# Fitting a minibinder to a DUF5615 protein, substitution by substitution

A tryptophan, the only one in the sequence, sits in a loop of our target, a DUF5615 domain-containing protein from the Patescibacteria group. Nearby are a short helix rich in polar residues and several strands bearing hydrophobic side chains.

Target sequence: MPSKKIRLKLYADENFPLTSVKYLRSLGVSIIHAYSKSYIQKSDSFHLKISKSLNRALITRDRDFTYNWTSLKDHPGIILISPGSQTSDSVNQVYNKAFKKLTPIFVSGSLVMITRDKIIRNKEGIIEDYFLK

Starting minibinder, 69 residues: MSAEEAVERVREALETSGLDGERALFGYARFQYHVALEDWRNEGRSDEEAEAVYERMLEEVREVLERRR

The two are predicted to dock like this:
């Protein structure tokens, strides 16, 4: 149920579940999926470039974004969903638990990993943990 | 992913990245620890194994800092 007028805008890579895209849209979240852009090639830098040009945070399940460190100073941010299980239900549950924390201000310039029990934010090397439940 | 793979990814990123400063380097290692920990929990592996890998990642950071002096 959408409860706020200002919401984080998202760009999802092709590995992010389409059923989760539909779920997030039902909550009022503005989200663009890579398949709707007739995506041909997928690399970490491609997704980062596109999400930045769209002024949208990148939402992904691909942990490779954690290994190719690049400053996100002027980027809307990255949300990495890592619930253990790769099902759309697990993604939806974890996002829903984290929803109130995922504001544009919180995510901007940051890599935000959401696990089954934590939100871990890395903003230019400053790590902050927030427990879920 | 294997413990050796996780450490190697950290080593390469530290050597090729534009990361600057002690805080950023240690923050990166801590973040990679959390990624590795989630994998090991999903595979039923021990937290002790994850902590050992974290210590190895911290040593890679210390070596980079020593080389940059």
């Amino acid at each position: 149920m959408p409860s706020k007028k200002i919401r984080l805008k998202l760009y999802a890579d092709e590995n992010f579940p389409l059923t989760s895209v539909k779920y997030l849209r039902s909550l009022g979240v503005s989200i663009i999926h890579a398949y709707s852009k007739s995506y041909i090639q997928k690399s970490d830098s491609f997704h980062l470039k596109i999400s930045k040009s769209l002024n949208r945070a990148l939402i992904t399940r691909d942990r490779d974004f954690t290994y190719n460190w690049t400053s996100l100073k002027d980027h809307p941010g990255i949300i990495l969903i890592s619930p253990g299980s790769q099902t759309s239900d697990s993604v939806n549950q974890v996002y829903n638990k984290a929803f109130k924390k995922l504001t544009p201000i919180f995510v901007s310039g940051s890599l935000v990993m959401i696990t089954r029990d934590k939100i871990i934010r890395n903003k230019e090397g400053i790590i902050e943990d927030y427990f879920l439940k | 992913m294997s413990a050796e793979e996780a450490v190697e990814r950290v080593r390469e990123a530290l050597e090729t990245s534009g990361l600057d400063g002690e805080r950023a380097l240690f923050g990166y290692a801590r973040f990679q620890y959390h990624v590795a920990l989630e994998d090991w929990r999903n595979e039923g592996r021990s937290d002790e194994e994850a902590e050992a890998v974290y210590e190895r990642m911290l040593e890679e950071v210390r070596e980079v800092l020593e080389r940059r002096r």

Every structure and binding outcome here is a computer prediction, and none has been measured. Each mutant is built on the best design so far, the incumbent, and compared with it. The starting design cannot be placed on the target with any confidence.

## M1L and E38D

Predicted affinity is about the same with M1L, at the binder's N-terminus, and E38D, in helix 2. One keeps a hydrophobic side chain and the other shortens an acid. The binder still has no dependable placement, and the start remains the incumbent.

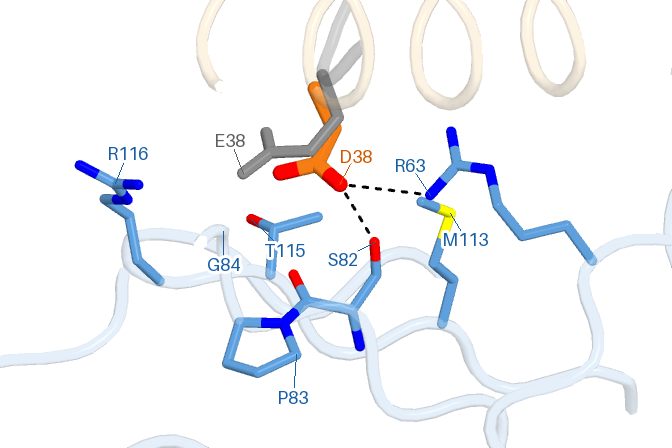
E38D near target S82, T115 and R116, with the old side chain in gray, the new one in orange and target residues in blue. Dashes in these pictures mark polar contacts in a single prediction; the text follows the consensus of the predictions, so the two can differ.

## V35H

V35H scores below the incumbent and is dropped. It replaces a small, branched hydrophobe in helix 2 with a polar ring. With neither version reliably docked, contacts cannot explain the difference.

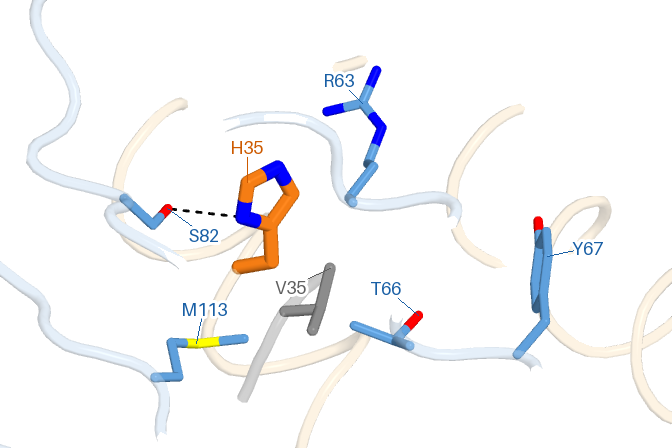
V35H with target R63, T66, Y67, S82 and M113.

## R30Q and H34E

Together, R30Q and H34E are predicted to weaken binding. They make helix 2 more negative, but the placement stays too uncertain to say whether that matters. The start is retained.

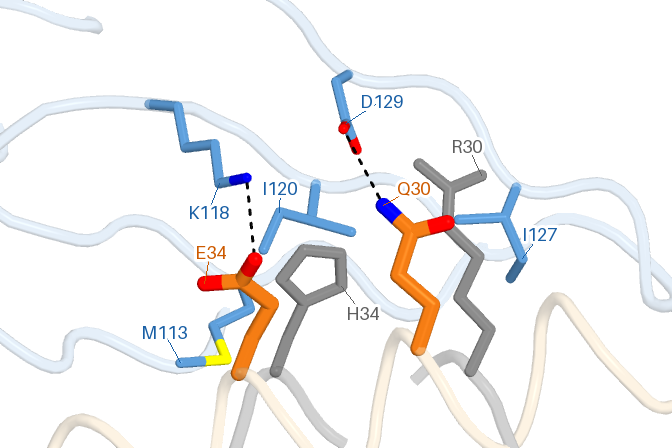
R30Q and H34E with target K118, I120, I127 and D129.

## A24E and Y28F

With A24E and Y28F, predicted affinity is far higher. The binder now settles into a well-defined position, with helix 2 against the target. Its F28, a tyrosine stripped of its hydroxyl, lies against target Y67. Its E24 touches target E124, despite their shared negative charge.

Burying a plain ring may cost less than burying one with a polar tip, though the paired substitutions cannot be credited separately. Both enter the new incumbent.

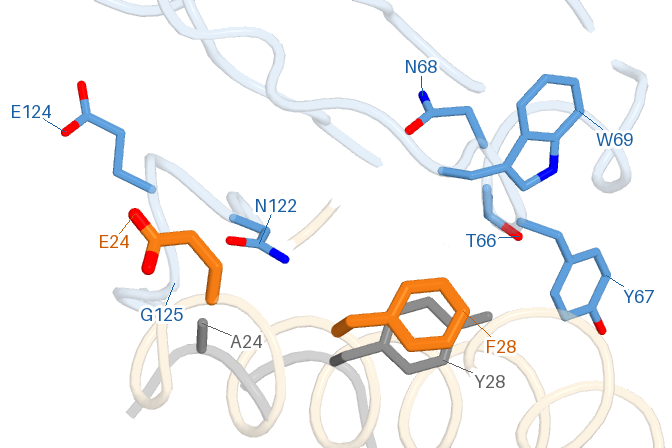
A24E and Y28F with target Y67, W69 and E124.

## E24K and F28Y

E24K with F28Y scores below the incumbent. On paper the chemistry is attractive: K24 trades repulsion for a salt bridge with target E124, and Y28 keeps the Y67 contact while hydrogen-bonding to that residue's backbone. Binder R30 and N42 also gain polar contacts.

However, binder R23 loses its hydrogen bond to the E124 backbone, and binder Q32 loses its bond to Y67. Those losses may outweigh the gains. E24 and F28 stay.

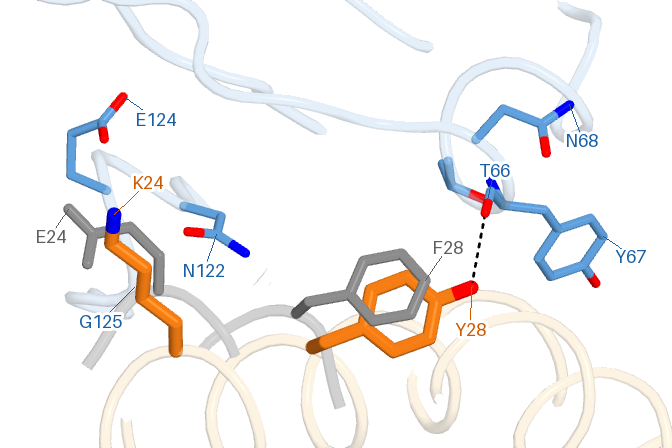
E24K and F28Y with target Y67, N68 and E124.

## F31Y

F31Y is predicted to weaken binding sharply. The binder's F31, in helix 2, nestles among target T66, L111, M113, I120, N122 and I127. With tyrosine there, the whole complex becomes uncertain. The only addition is a hydroxyl, which suggests that this largely hydrophobic pocket has no room or no suitable partner for it. Phenylalanine stays.

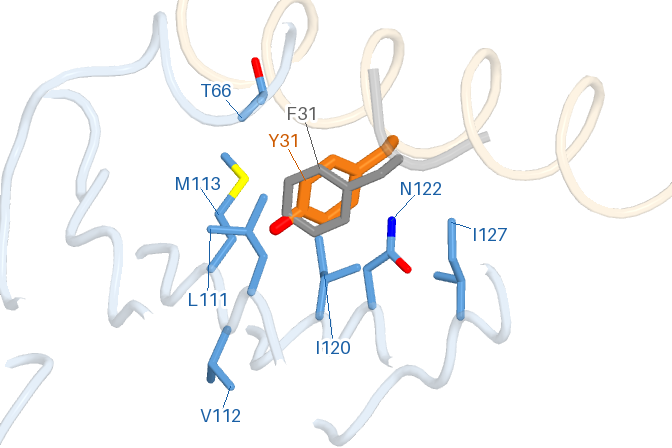
F31Y amid target T66, L111, M113, I120, N122 and I127.

## S17L and R30W

Predicted affinity is much lower for S17L plus R30W. In the incumbent, loop residue S17 just grazes target W69, and R30 in helix 2 rests against target I127. Large hydrophobes might seem to suit such neighbors, yet the mutant has no reliable docking position. Either could be crowding the interface, and neither is kept.

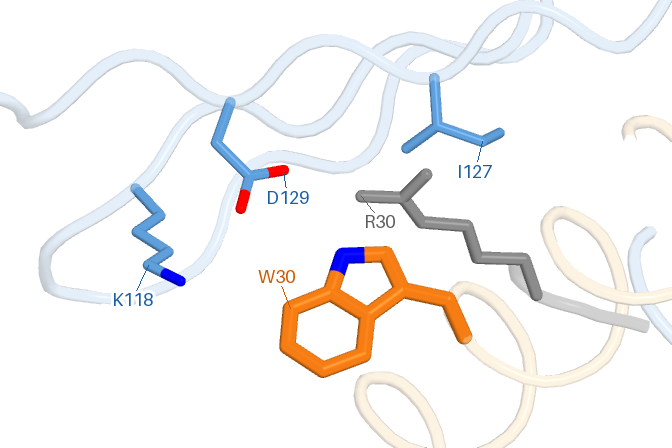
R30W with target K118, I127 and D129.

## R9Q and L19I

R9Q and L19I leave predicted affinity essentially unchanged. In binder helix 1, R9 forms a salt bridge with target D64 and leans on Y67. Q9 gives up the bridge but keeps the Y67 contact and adds a hydrogen bond to it.

In the binder's loop, I19 sits against target W69, where L19 only brushes W69, T70 and S71. The close approach of binder E24 to target E124 also eases. Gains and losses may cancel, and the incumbent stands.

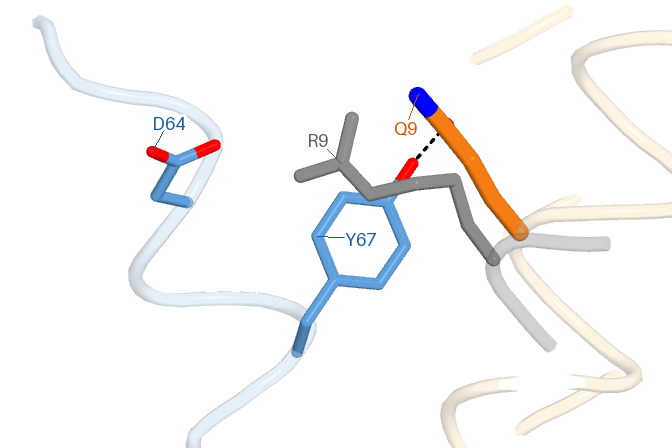
R9Q with target D64 and Y67.

## L19T

L19T alone scores above the incumbent and replaces it. The smaller, polar threonine makes no lasting contact with the target, so the benefit is probably indirect. Two like-charge encounters disappear, binder E24 with target E124 and binder E38 with target D117, although Q32's hydrogen bond to target Y67 goes too. The loop may let the binder settle a little differently, but the contacts do not establish a cause.

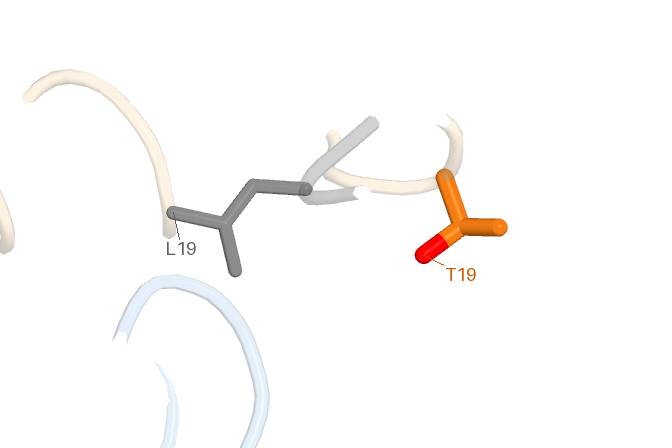
L19T, with the previous binder overlaid on the new pose and no target residue near enough to draw.

## Q32D

Predicted affinity is far lower with Q32D. From helix 2, the binder's Q32 hydrogen-bonds to both the side chain and backbone of target T66 and lies against Y67. D32 loses those bonds and hardly reaches Y67, while binder E38 again approaches target D117.

Aspartate is shorter, charged and lacks the amide's hydrogen-bond donor, all plausible reasons for a poor fit. Glutamine is retained.

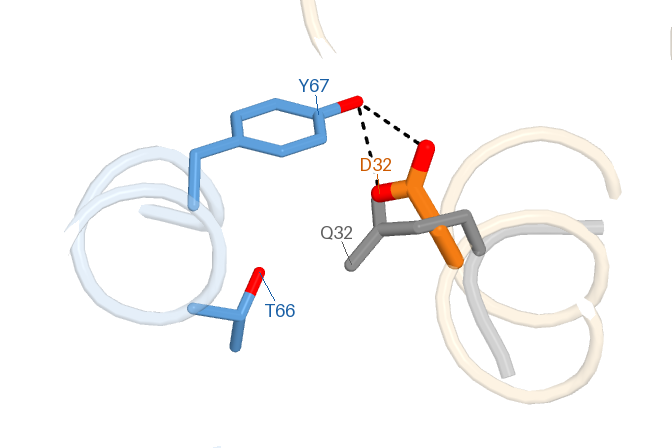
Q32D with target T66 and Y67.

## V35R

V35R falls far below the incumbent in predicted affinity. The binder's V35 fits against target R63, L80 and M113, and with arginine the binder can no longer be placed confidently. A long cation probably suits neither the hydrophobic neighbors nor R63's positive charge. Histidine also scored below valine earlier, consistent with a preference for something compact and nonpolar. V35 stays.

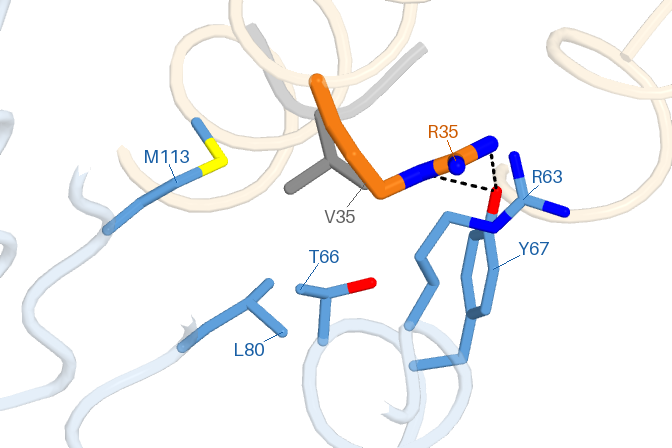
V35R with target R63, L80 and M113.

## E24D and E38S

The pair E24D and E38S is predicted to weaken binding. Binder D24 exchanges contact with target E124 for a hydrogen bond to the G125 backbone. Binder S38 hydrogen-bonds to target S82 but surrenders E38's contact with T115 and salt bridge with R116.

Elsewhere, binder R23 reaches target I126, while binder R41 loses both a salt bridge with D117 and repulsion from R116. The shorter side chains may cover too little surface. Neither is carried forward.

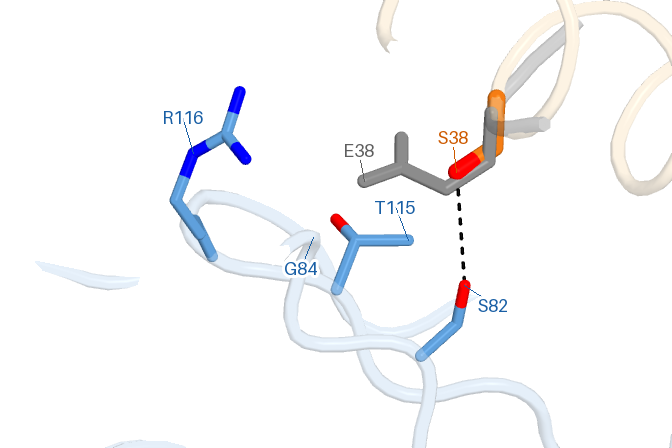
E38S with target S82, G84, T115 and R116.

## R30E and E38H

Predicted affinity is higher with R30E and E38H. Binder position 30 touches target I127 before and after the charge reversal. H38 gives up the R116 salt bridge, but keeps the T115 contact, rests against S82 and hydrogen-bonds to its side chain and backbone. Binder R41 again loses its interactions with R116 and D117.

Histidine may succeed by combining serine's hydrogen bonding with a broader surface, though E30 could contribute too. Both join the incumbent.

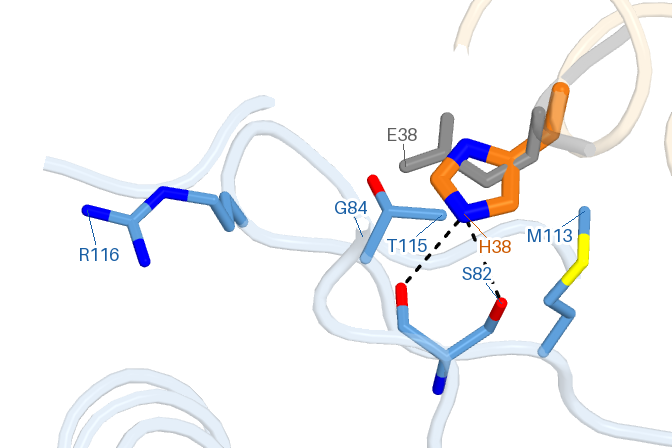
E38H with target S82, M113, T115 and R116.

## R9K and R23K

R9K with R23K scores about level with the incumbent. Binder K9 preserves the salt bridge with target D64 and the contact with Y67. In helix 2, K23 still touches target G125 but loses arginine's salt bridge and backbone hydrogen bond with E124, and binder H38 sits less snugly against S82. Those interactions seem dispensable in this combination. The incumbent is unchanged.

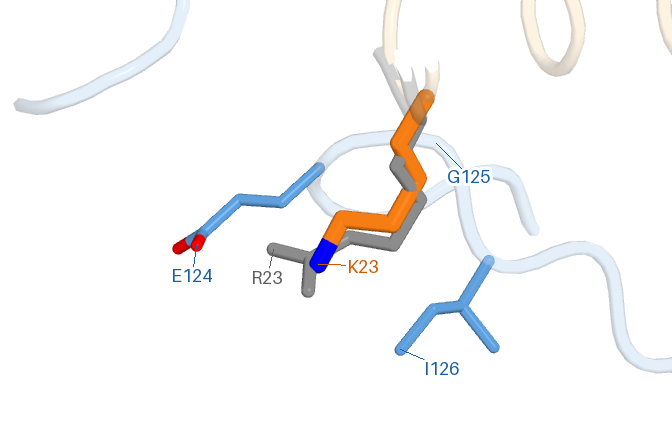
R23K with target E124, G125 and I126.

## G27N

G27N is predicted to weaken binding greatly. The binder's G27, in helix 2, makes only glancing contact with target N122, G125 and I127, yet asparagine there leaves the docking unresolved. Glycine's value is probably the space it leaves, allowing the helix to approach closely. It stays.

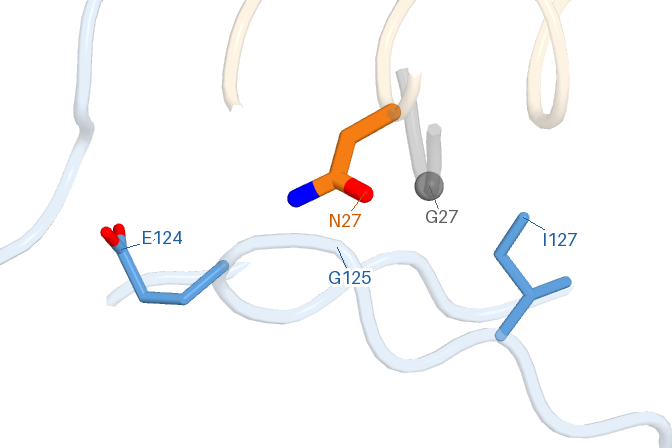
G27N with target E124, G125 and I127.

## R9K and A36T

Combined, R9K and A36T are predicted to strengthen binding. Binder K9 again keeps the contacts with target D64 and Y67. In helix 2, A36 has no steady partner, whereas T36 hydrogen-bonds to target R63. Binder A13, F31 and V35 gain contacts with Y67, V112 and L80 respectively, while H38 loosens against S82.

Since R9K brought no gain alongside R23K, the new threonine is the likelier contributor, though it is never tested alone. Both are kept.

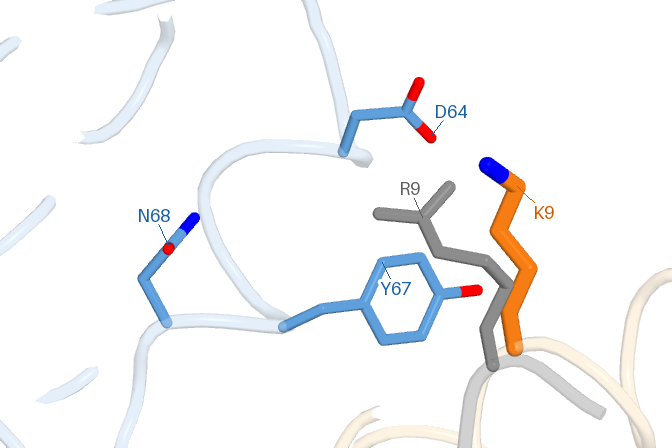
R9K with target D64, Y67 and N68.

## A6S and T19S

A6S and T19S make no appreciable difference to predicted affinity. In binder helix 1, S6 skims target R63 and Y67, where alanine had no consistent contact. Loop position 19 stays clear of the target with either small polar residue. The incumbent holds.

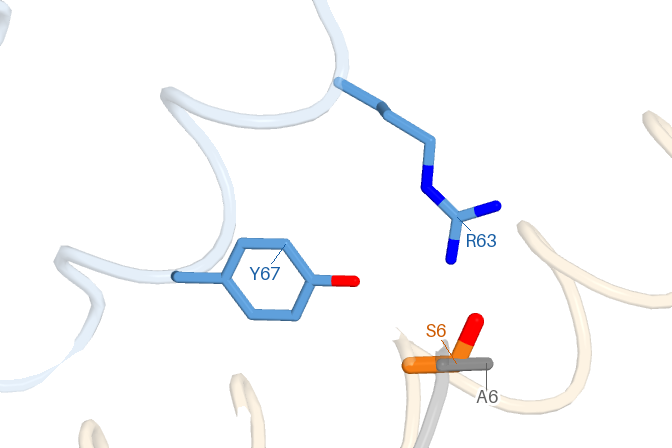
A6S with target R63 and Y67.

## The best design

The overall best carries R9K, L19T, A24E, Y28F, R30E, A36T and E38H. Its predicted affinity is far higher than the start's, and its interface is modelled with confidence.

Final sequence: MSAEEAVEKVREALETSGTDGERELFGFAEFQYHVTLHDWRNEGRSDEEAEAVYERMLEEVREVLERRR

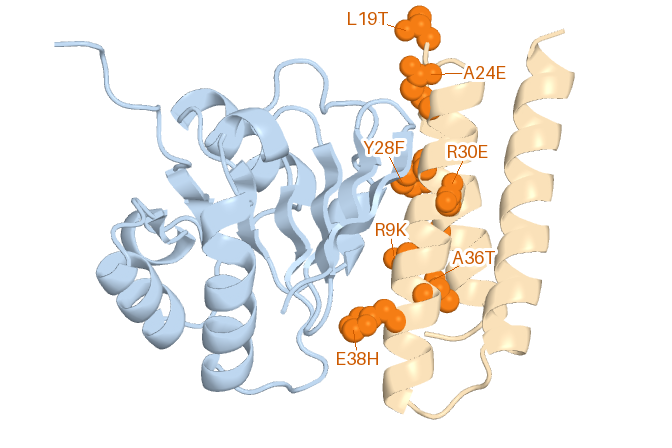
The final complex, with the target in pale blue, the binder in pale orange and side chains that differ from the start as orange spheres.

## What this target wants

The predictions favor a helix with a close-fitting, nonpolar center. Binder position 31 wants phenylalanine in the pocket around target L111, M113 and I120. Position 35 wants a compact hydrophobe against L80 and M113, and position 27 is best left as glycine. F28 lies against target Y67 and W69 and is favored in combination with E24, while binder S17, D20, E24 and L25 also meet W69.

Around that center, the models prefer polar side chains with the right reach. Binder Q32 bonds to target T66 and Y67, T36 and D39 engage R63, and H38 bonds to S82. K9 pairs with target D64, although that bridge appears negotiable. A small polar residue suits loop position 19.

The predictions argue against a hydroxyl on the ring at binder position 31, asparagine at 27, aspartate at 32, arginine or histidine at 35, and adding bulk at 17 and 30 together. They also caution against choosing by salt bridges alone: on this surface, preserving the central fit appears to matter more than pairing every charge.